Student: The target is the YfcL protein from Alteromonadaceae, with this sequence: MSEPIYVQKILDQLDTMMESEDADALFISGYLRGQVTYVVGQLEINQQLTENTFIKEVNKALVTARQSGELSSQDAEFVEQAWATLLK

The starting binder is: MFLKLSQAIVEVVLELMKDEAFQALSFEEKMDRVRRTLREESGDVIEAHIAAVEALGYSPEEARELVQAQIDKEAKTSLIAQERVAEFRRQ

This is the structural model for those sequences.
Amino acid sequence: MSEPIYVQKILDQLDTMMESEDADALFISGYLRGQVTYVVGQLEINQQLTENTFIKEVNKALVTARQSGELSSQDAEFVEQAWATLLK
Amino acid sequence: MFLKLSQAIVEVVLELMKDEAFQALSFEEKMDRVRRTLREESGDVIEAHIAAVEALGYSPEEARELVQAQIDKEAKTSLIAQERVAEFRRQ
Repeated sequence: MSEPIYVQKILDQLDTMMESEDADALFISGYLRGQVTYVVGQLEINQQLTENTFIKEVNKALVTARQSGELSSQDAEFVEQAWATLLK
Repeated sequence: MFLKLSQAIVEVVLELMKDEAFQALSFEEKMDRVRRTLREESGDVIEAHIAAVEALGYSPEEARELVQAQIDKEAKTSLIAQERVAEFRRQ
């Protein structure tokens, strides 16, 4: 069971980041991998996974994370910036 | 296939982090609990992943080592992420 190329590209970059010795990089990679994994799973169950829905739903998850207050402002910025970089 | 393993790891970490007794464990104790819970609840997913790695040409021993290393890496980063979330929440 392979994932679409646009998902695999993101996961590969996160896997590389998981090799870092930097604590912020480890946090970012673990947090984003969790969000990406959840979004892909939900979209696959609903048979709605496309590149557009994937990006849209991860963006929504990160907005929700900031609005819920579970992340400090700095950590939310770290995660959001890393996500933006992964999409380039 | 390997996304199923990643999903199982994240779910185990999230569920265990709901328990205050788990949160009080050392990091290595947390890792041990995650490893044990994953094998108990998702052993079939783990074995399927090992078989997939073997199909790429690895020996059974090498495949098990590679999958265990992946589990450890993903569990570590998931725990680090959830520890930071939990620490911020406790402020």

Tutor: All structures and binding effects here are computed, not measured, and would need experiments to confirm them.

Student: What does S6M+R84I do to the binder?

Tutor: Predicted affinity decreases sharply. In the starting binder, S6 on the first helix hydrogen-bonds to target R33, while R84 on the fourth forms salt bridges with target D24 and D75 and rests against F27. Hydrophobic replacements cannot supply those polar bonds, which may be why no reliable binding mode emerges.

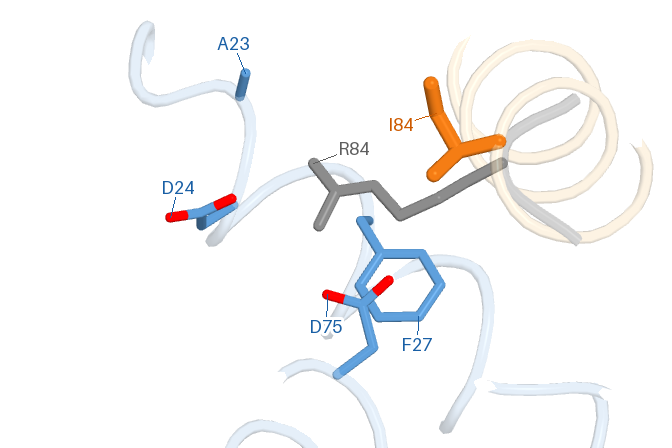
R84I placed in the earlier pose near target D24, F27 and D75, with the old side chain gray, the new one orange and target residues blue. Throughout, dashed lines are the polar contacts of just the one model drawn; the text follows the consensus of the predictions, so the two can differ.

Student: And L3M+T77S?

Tutor: That is predicted to be helpful, and it becomes the incumbent. On the first helix, methionine touches target E3, T37 and V40, as leucine does. On the fourth, serine lacks threonine's methyl group but still meets target M18. Binder S6 loses its hydrogen bond to target R33, so the contacts don't explain the gain.

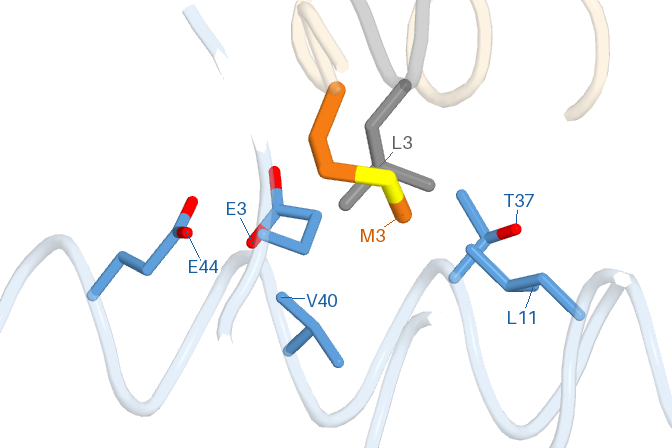
L3M beside target E3, L11, T37 and V40.

Student: What about M3V+V85L?

Tutor: It is predicted to diminish binding greatly. The binder shifts, taking position 3 from target E3, T37 and V40 to Y38 and Q42, and position 85, on the fourth helix, from target Y31 to F27. Valine may be too short for the first patch, or leucine the wrong shape for the second.

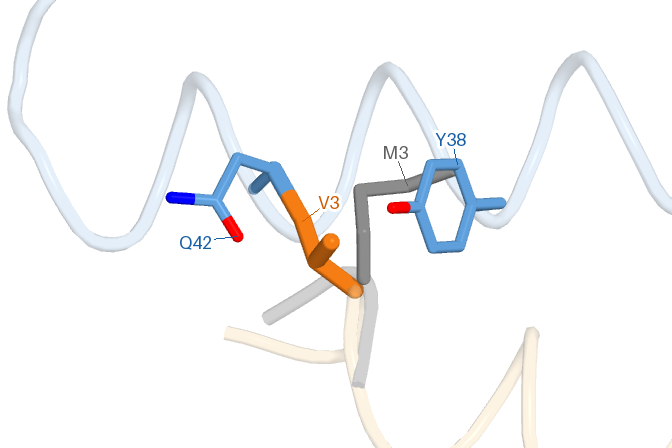
M3V near target Y38 and Q42, with the old binder overlaid on the new pose.

Student: How does K73L+R84I fare?

Tutor: Predicted affinity falls steeply, and the variant has no dependable pose. In the incumbent's fourth helix, K73 lies against target M18, while R84 pairs with both aspartates and hydrogen-bonds to the backbone of target A23. Isoleucine can form none of those bonds, so I suspect R84I, though K73L may contribute.

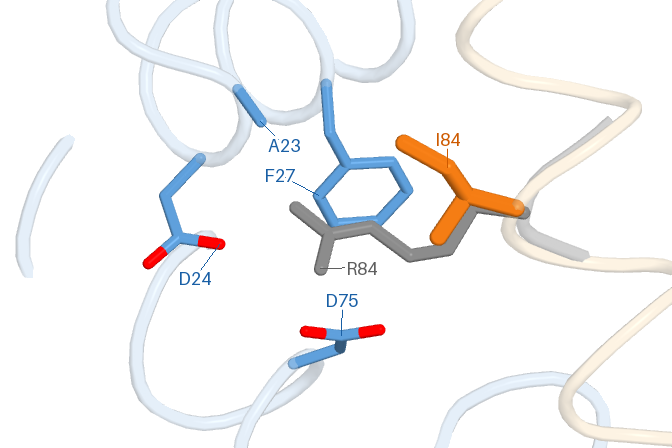
R84I placed in the earlier pose, near target A23, D24, F27 and D75.

Student: What happens with S77N+R84Y?

Tutor: This is predicted to be very harmful, leaving the binder's placement uncertain. Tyrosine could in principle stack on target F27, but it brings no positive charge for D24 and D75. Asparagine also puts a larger polar group where binder S77 meets target M18.

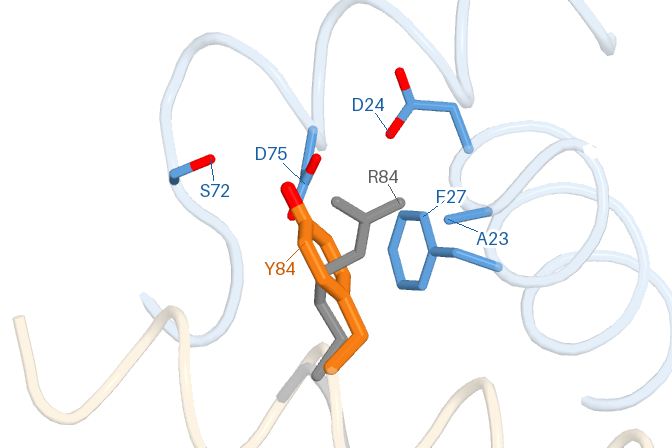
R84Y placed in the earlier pose, near target D24, F27, S72 and D75.

Student: And H49S+F88Y?

Tutor: Predicted affinity increases, making this the incumbent. Near the end of the fourth helix, tyrosine keeps the ring against the target loop of E70, L71 and S72, and also reaches G69. Position 49, on the third helix, has no consistent target contact before or after. Elsewhere, binder Q70 gains a hydrogen bond to target D15, and binder V10 and K73 meet target G34 and E19 respectively, while binder S77 leaves target M18. Better coverage of the loop is a plausible cause, but neither mutation is tested alone.

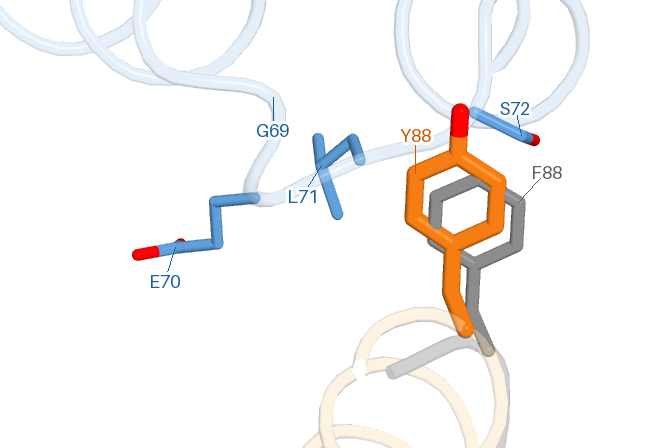
F88Y beside target G69, E70, L71 and S72.

Student: What does S77A+Y88R give?

Tutor: A large decrease in predicted affinity. Arginine abandons the loop for a salt bridge with target D75, and the binder shifts. Position 77 trades target L26 for a glancing touch on Y31. Binder M3, Q70 and E74 lose their respective contacts with target L11, D15 and M18. The new ion pair apparently cannot repay those losses.

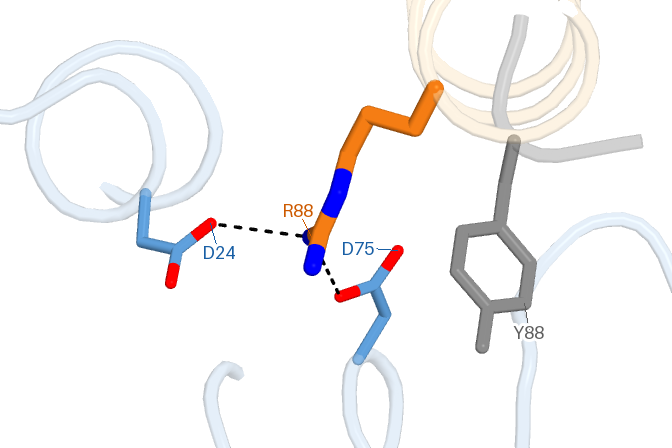
Y88R near target D24 and D75, with the old binder overlaid on the new pose.

Student: How about A81G+R84K?

Tutor: It is predicted to diminish binding severely. Binder A81 sits against target G30 and Y31, whereas glycine makes no lasting contact and generally destabilizes helices. The binder docks differently, with K84 beside target L26 instead of the aspartates. Keeping the positive charge is not enough in this pair.

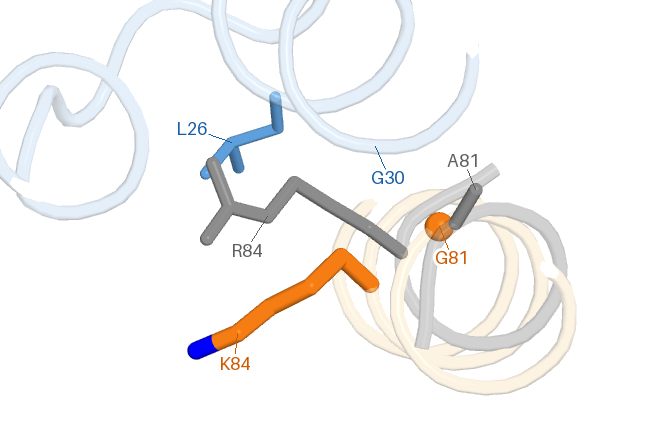
A81G+R84K near target L26 and G30, with the old binder overlaid on the new pose.

Student: And E74M+Y88W?

Tutor: Predicted affinity drops a long way, and no convincing complex forms. Binder E74, on the fourth helix, touches target M18 and forms a salt bridge with R33, a bond methionine cannot make. Tryptophan stays aromatic but may be too bulky for the target loop. Either could be responsible.

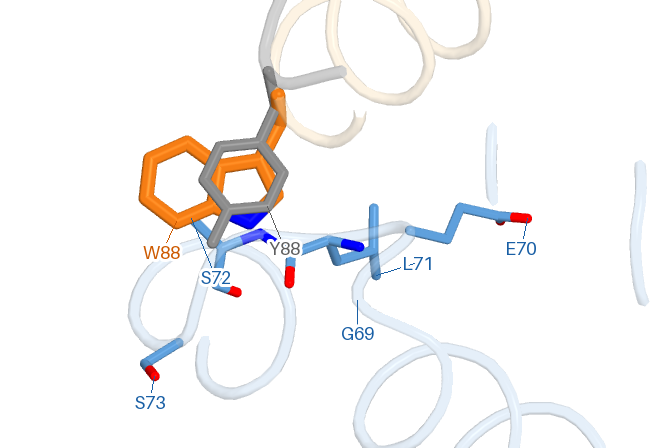
Y88W placed in the earlier pose, beside target G69 through S73.

Student: What comes of E74K+R84F?

Tutor: The pair is predicted to be strongly harmful. Lysine would put a positive charge beside target R33, and phenylalanine would leave target D24 and D75 without their partner. That reasoning rests on the incumbent's contacts, since the variant has no trustworthy pose.

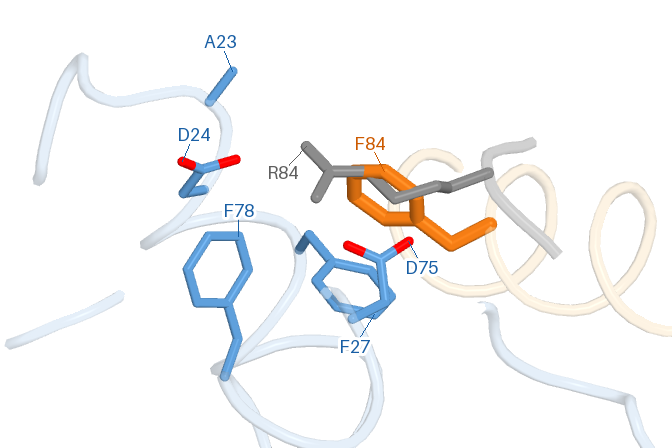
R84F placed in the earlier pose, near target D24, F27, D75 and F78.

Student: What about M3L+V85I?

Tutor: This variant is predicted to boost binding and takes over as the incumbent. Isoleucine keeps valine's contact with target Y31 and exchanges E70 for L71, plausibly a better hydrophobic match. The restored leucine holds target E3, L11 and V40 but lets go of T37, and binder K4 gains a salt bridge with target E44. Position 3 has now changed in both directions within favorable pairs, which suggests that either residue suits it.

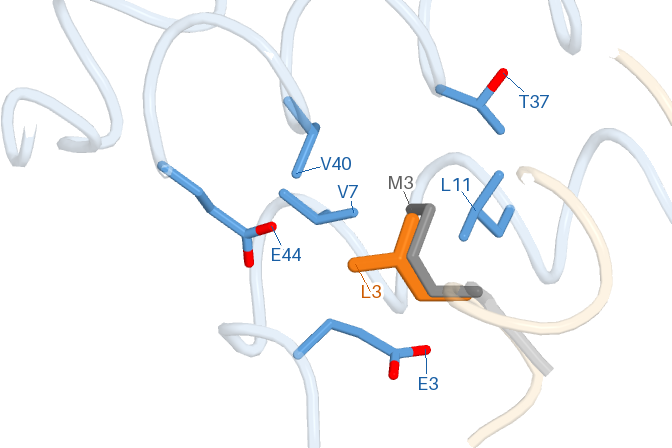
M3L beside target E3, L11, T37, V40 and E44.

Student: How does R84L+Y88H compare?

Tutor: Its predicted affinity is far lower, with no well-defined binding mode. Leucine cannot replace arginine's salt bridges to target D24 and D75, and histidine offers a smaller, more polar ring to target E70, L71 and S72. Both neighboring footholds may weaken together.

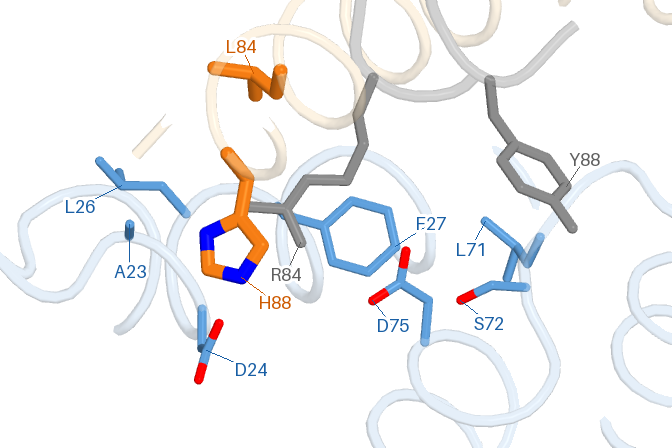
R84L+Y88H with target D24, F27, L71, S72 and D75.

Student: And E74K+R84K?

Tutor: Predicted affinity decreases greatly. Yet binder K84 keeps both salt bridges and the contact with target F27. Binder K74 now pairs with target D15, relieving one meeting of like charges but creating another with target R33. Binder Q70 loses its hydrogen bond to target D15, although new ones link binder L3 to target E3, through the backbone, and binder S77 to target R33. The charge reversal may be the cost, or lysine may imitate arginine's broad charged group poorly.

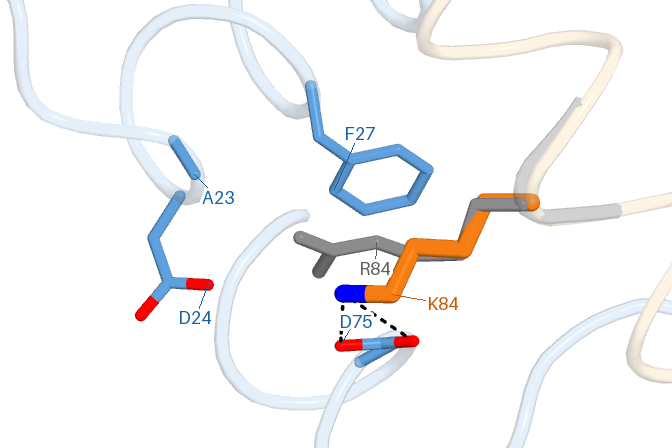
R84K beside target A23, D24, F27 and D75.

Student: What does L3M+R84M do?

Tutor: It is predicted to be very harmful. The binder adopts another pose, with M3 on target Y38 and M84 on target L26, away from the aspartates. Earlier incumbents tolerate methionine at position 3, so losing arginine is the likelier cause.

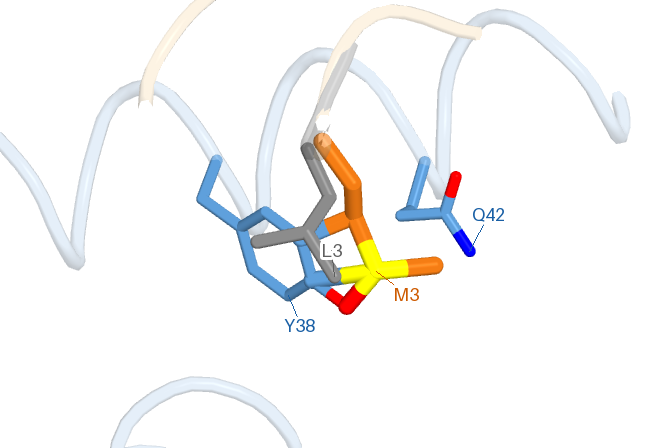
L3M near target Y38 and Q42, with the old binder overlaid on the new pose.

Student: How about K4S+Y88E?

Tutor: These mutations are predicted to diminish binding substantially. Serine gives up the salt bridge to target E44. Glutamate loses the ring's contacts with the loop and sits near target D75, where repulsion is likely. Binder L3, K73 and I80 also stop nestling against target L11, E19 and F27, respectively.

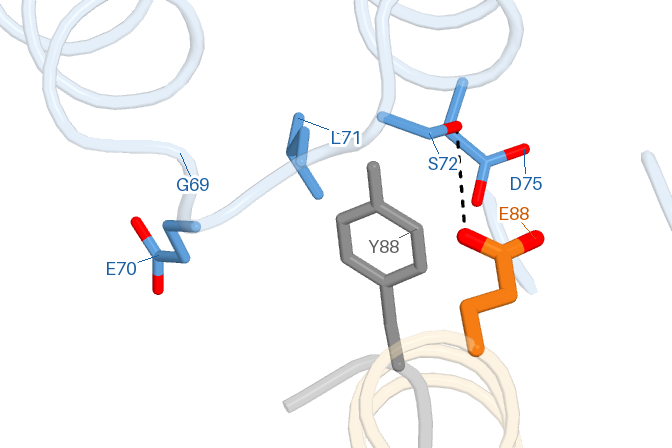
Y88E with target G69, E70, L71, S72 and D75.

Student: What happens with L3N+Q70M?

Tutor: Predicted affinity falls sharply. In a different pose, asparagine hydrogen-bonds to target Y38 and Q42 instead of covering L11 and V40. Methionine loses glutamine's hydrogen bond to target D15 and only grazes T37, Y38 and G41. Each mutation seems to mismatch its original site, one too polar and the other too oily.

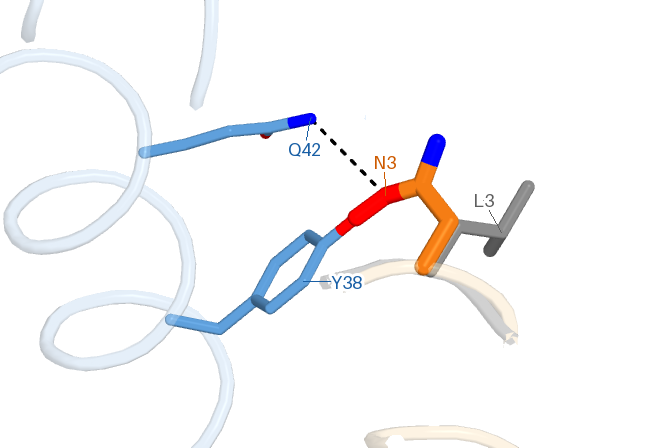
L3N near target Y38 and Q42, with the old binder overlaid on the new pose.

Student: And Q70M+R84E?

Tutor: That is predicted to be highly harmful, and the binder cannot be placed reliably. Glutamate would face target D24 and D75 with their own charge, probably turning attraction into repulsion, while methionine again cannot replace the hydrogen bond to target D15.

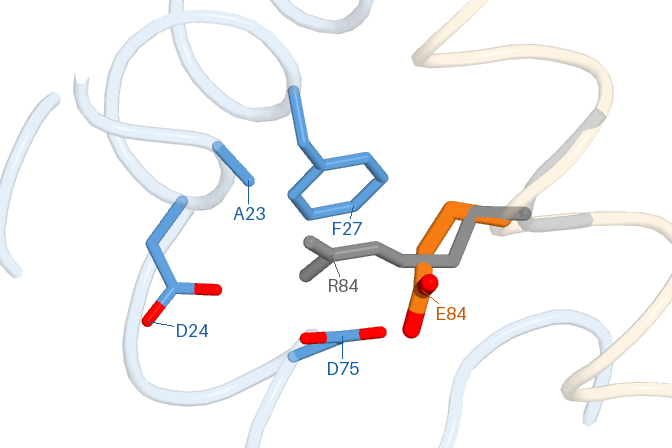
R84E placed in the earlier pose, near target A23, D24, F27 and D75.

Student: What about S6F+I80L?

Tutor: There is a large decrease in predicted affinity. Position 6 moves from target R33 to T37, and leucine fails to keep isoleucine's hold on target L26 and F27. Binder M1 loses a backbone hydrogen bond to target E3, while binder L3 and K4 part from target L11 and E44. The bulky ring may displace the first helix, and branching may matter at position 80.

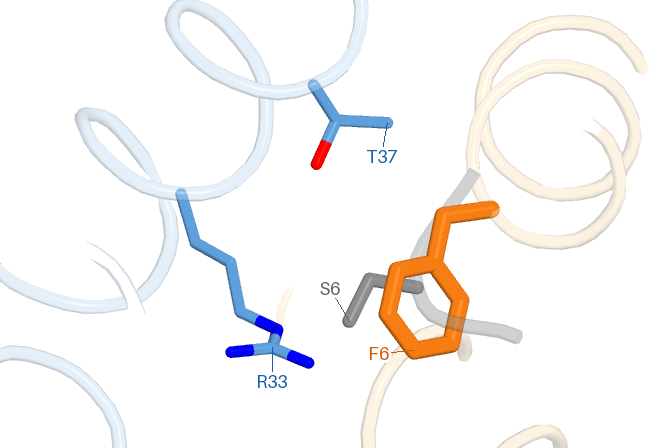
S6F beside target R33 and T37.

Student: Which design is best overall?

Tutor: The incumbent carrying H49S+T77S+V85I+F88Y, with position 3 back at leucine. Its predicted binding is far better than the starting design's, and its interface is modelled with confidence: MFLKLSQAIVEVVLELMKDEAFQALSFEEKMDRVRRTLREESGDVIEASIAAVEALGYSPEEARELVQAQIDKEAKSSLIAQERIAEYRRQ

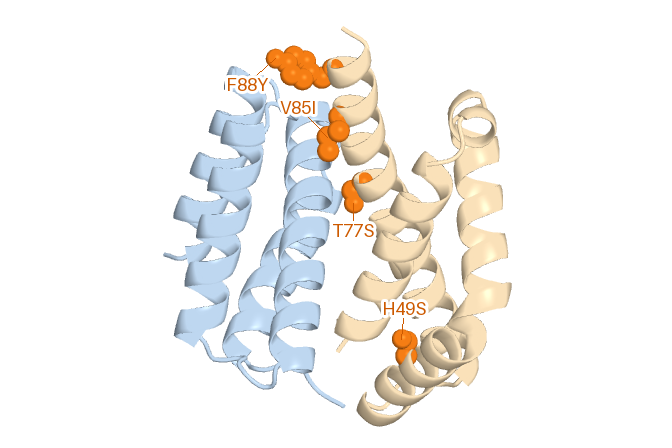
The final complex, with the target pale blue, the binder pale orange and the side chains of H49S+T77S+V85I+F88Y as orange spheres.

Student: So what does this target want from a binder?

Tutor: The predictions favor hydrophobic contacts flanked by matched charges, mostly along the binder's fourth helix. That means arginine at 84 for target D24, D75 and F27, glutamate at 74 for target R33, lysine at 73 for target E19, and glutamine at 70 for target D15. Binder S77, I80, A81 and I85 fit the target surface made of L26, F27, G30, Y31 and L71, and tyrosine at 88 covers the target loop from E70 to S72. On the first helix, they favor leucine or methionine at 3 for target L11 and V40, lysine at 4 for target E44, and a small residue at 6.

They argue against replacing binder R84 or E74, putting a charge at 88, using a short or polar residue at 3, adding bulk at 6, or placing glycine at 81. Because the mutations all come in pairs, each preference remains an inference, with R84 the most often supported.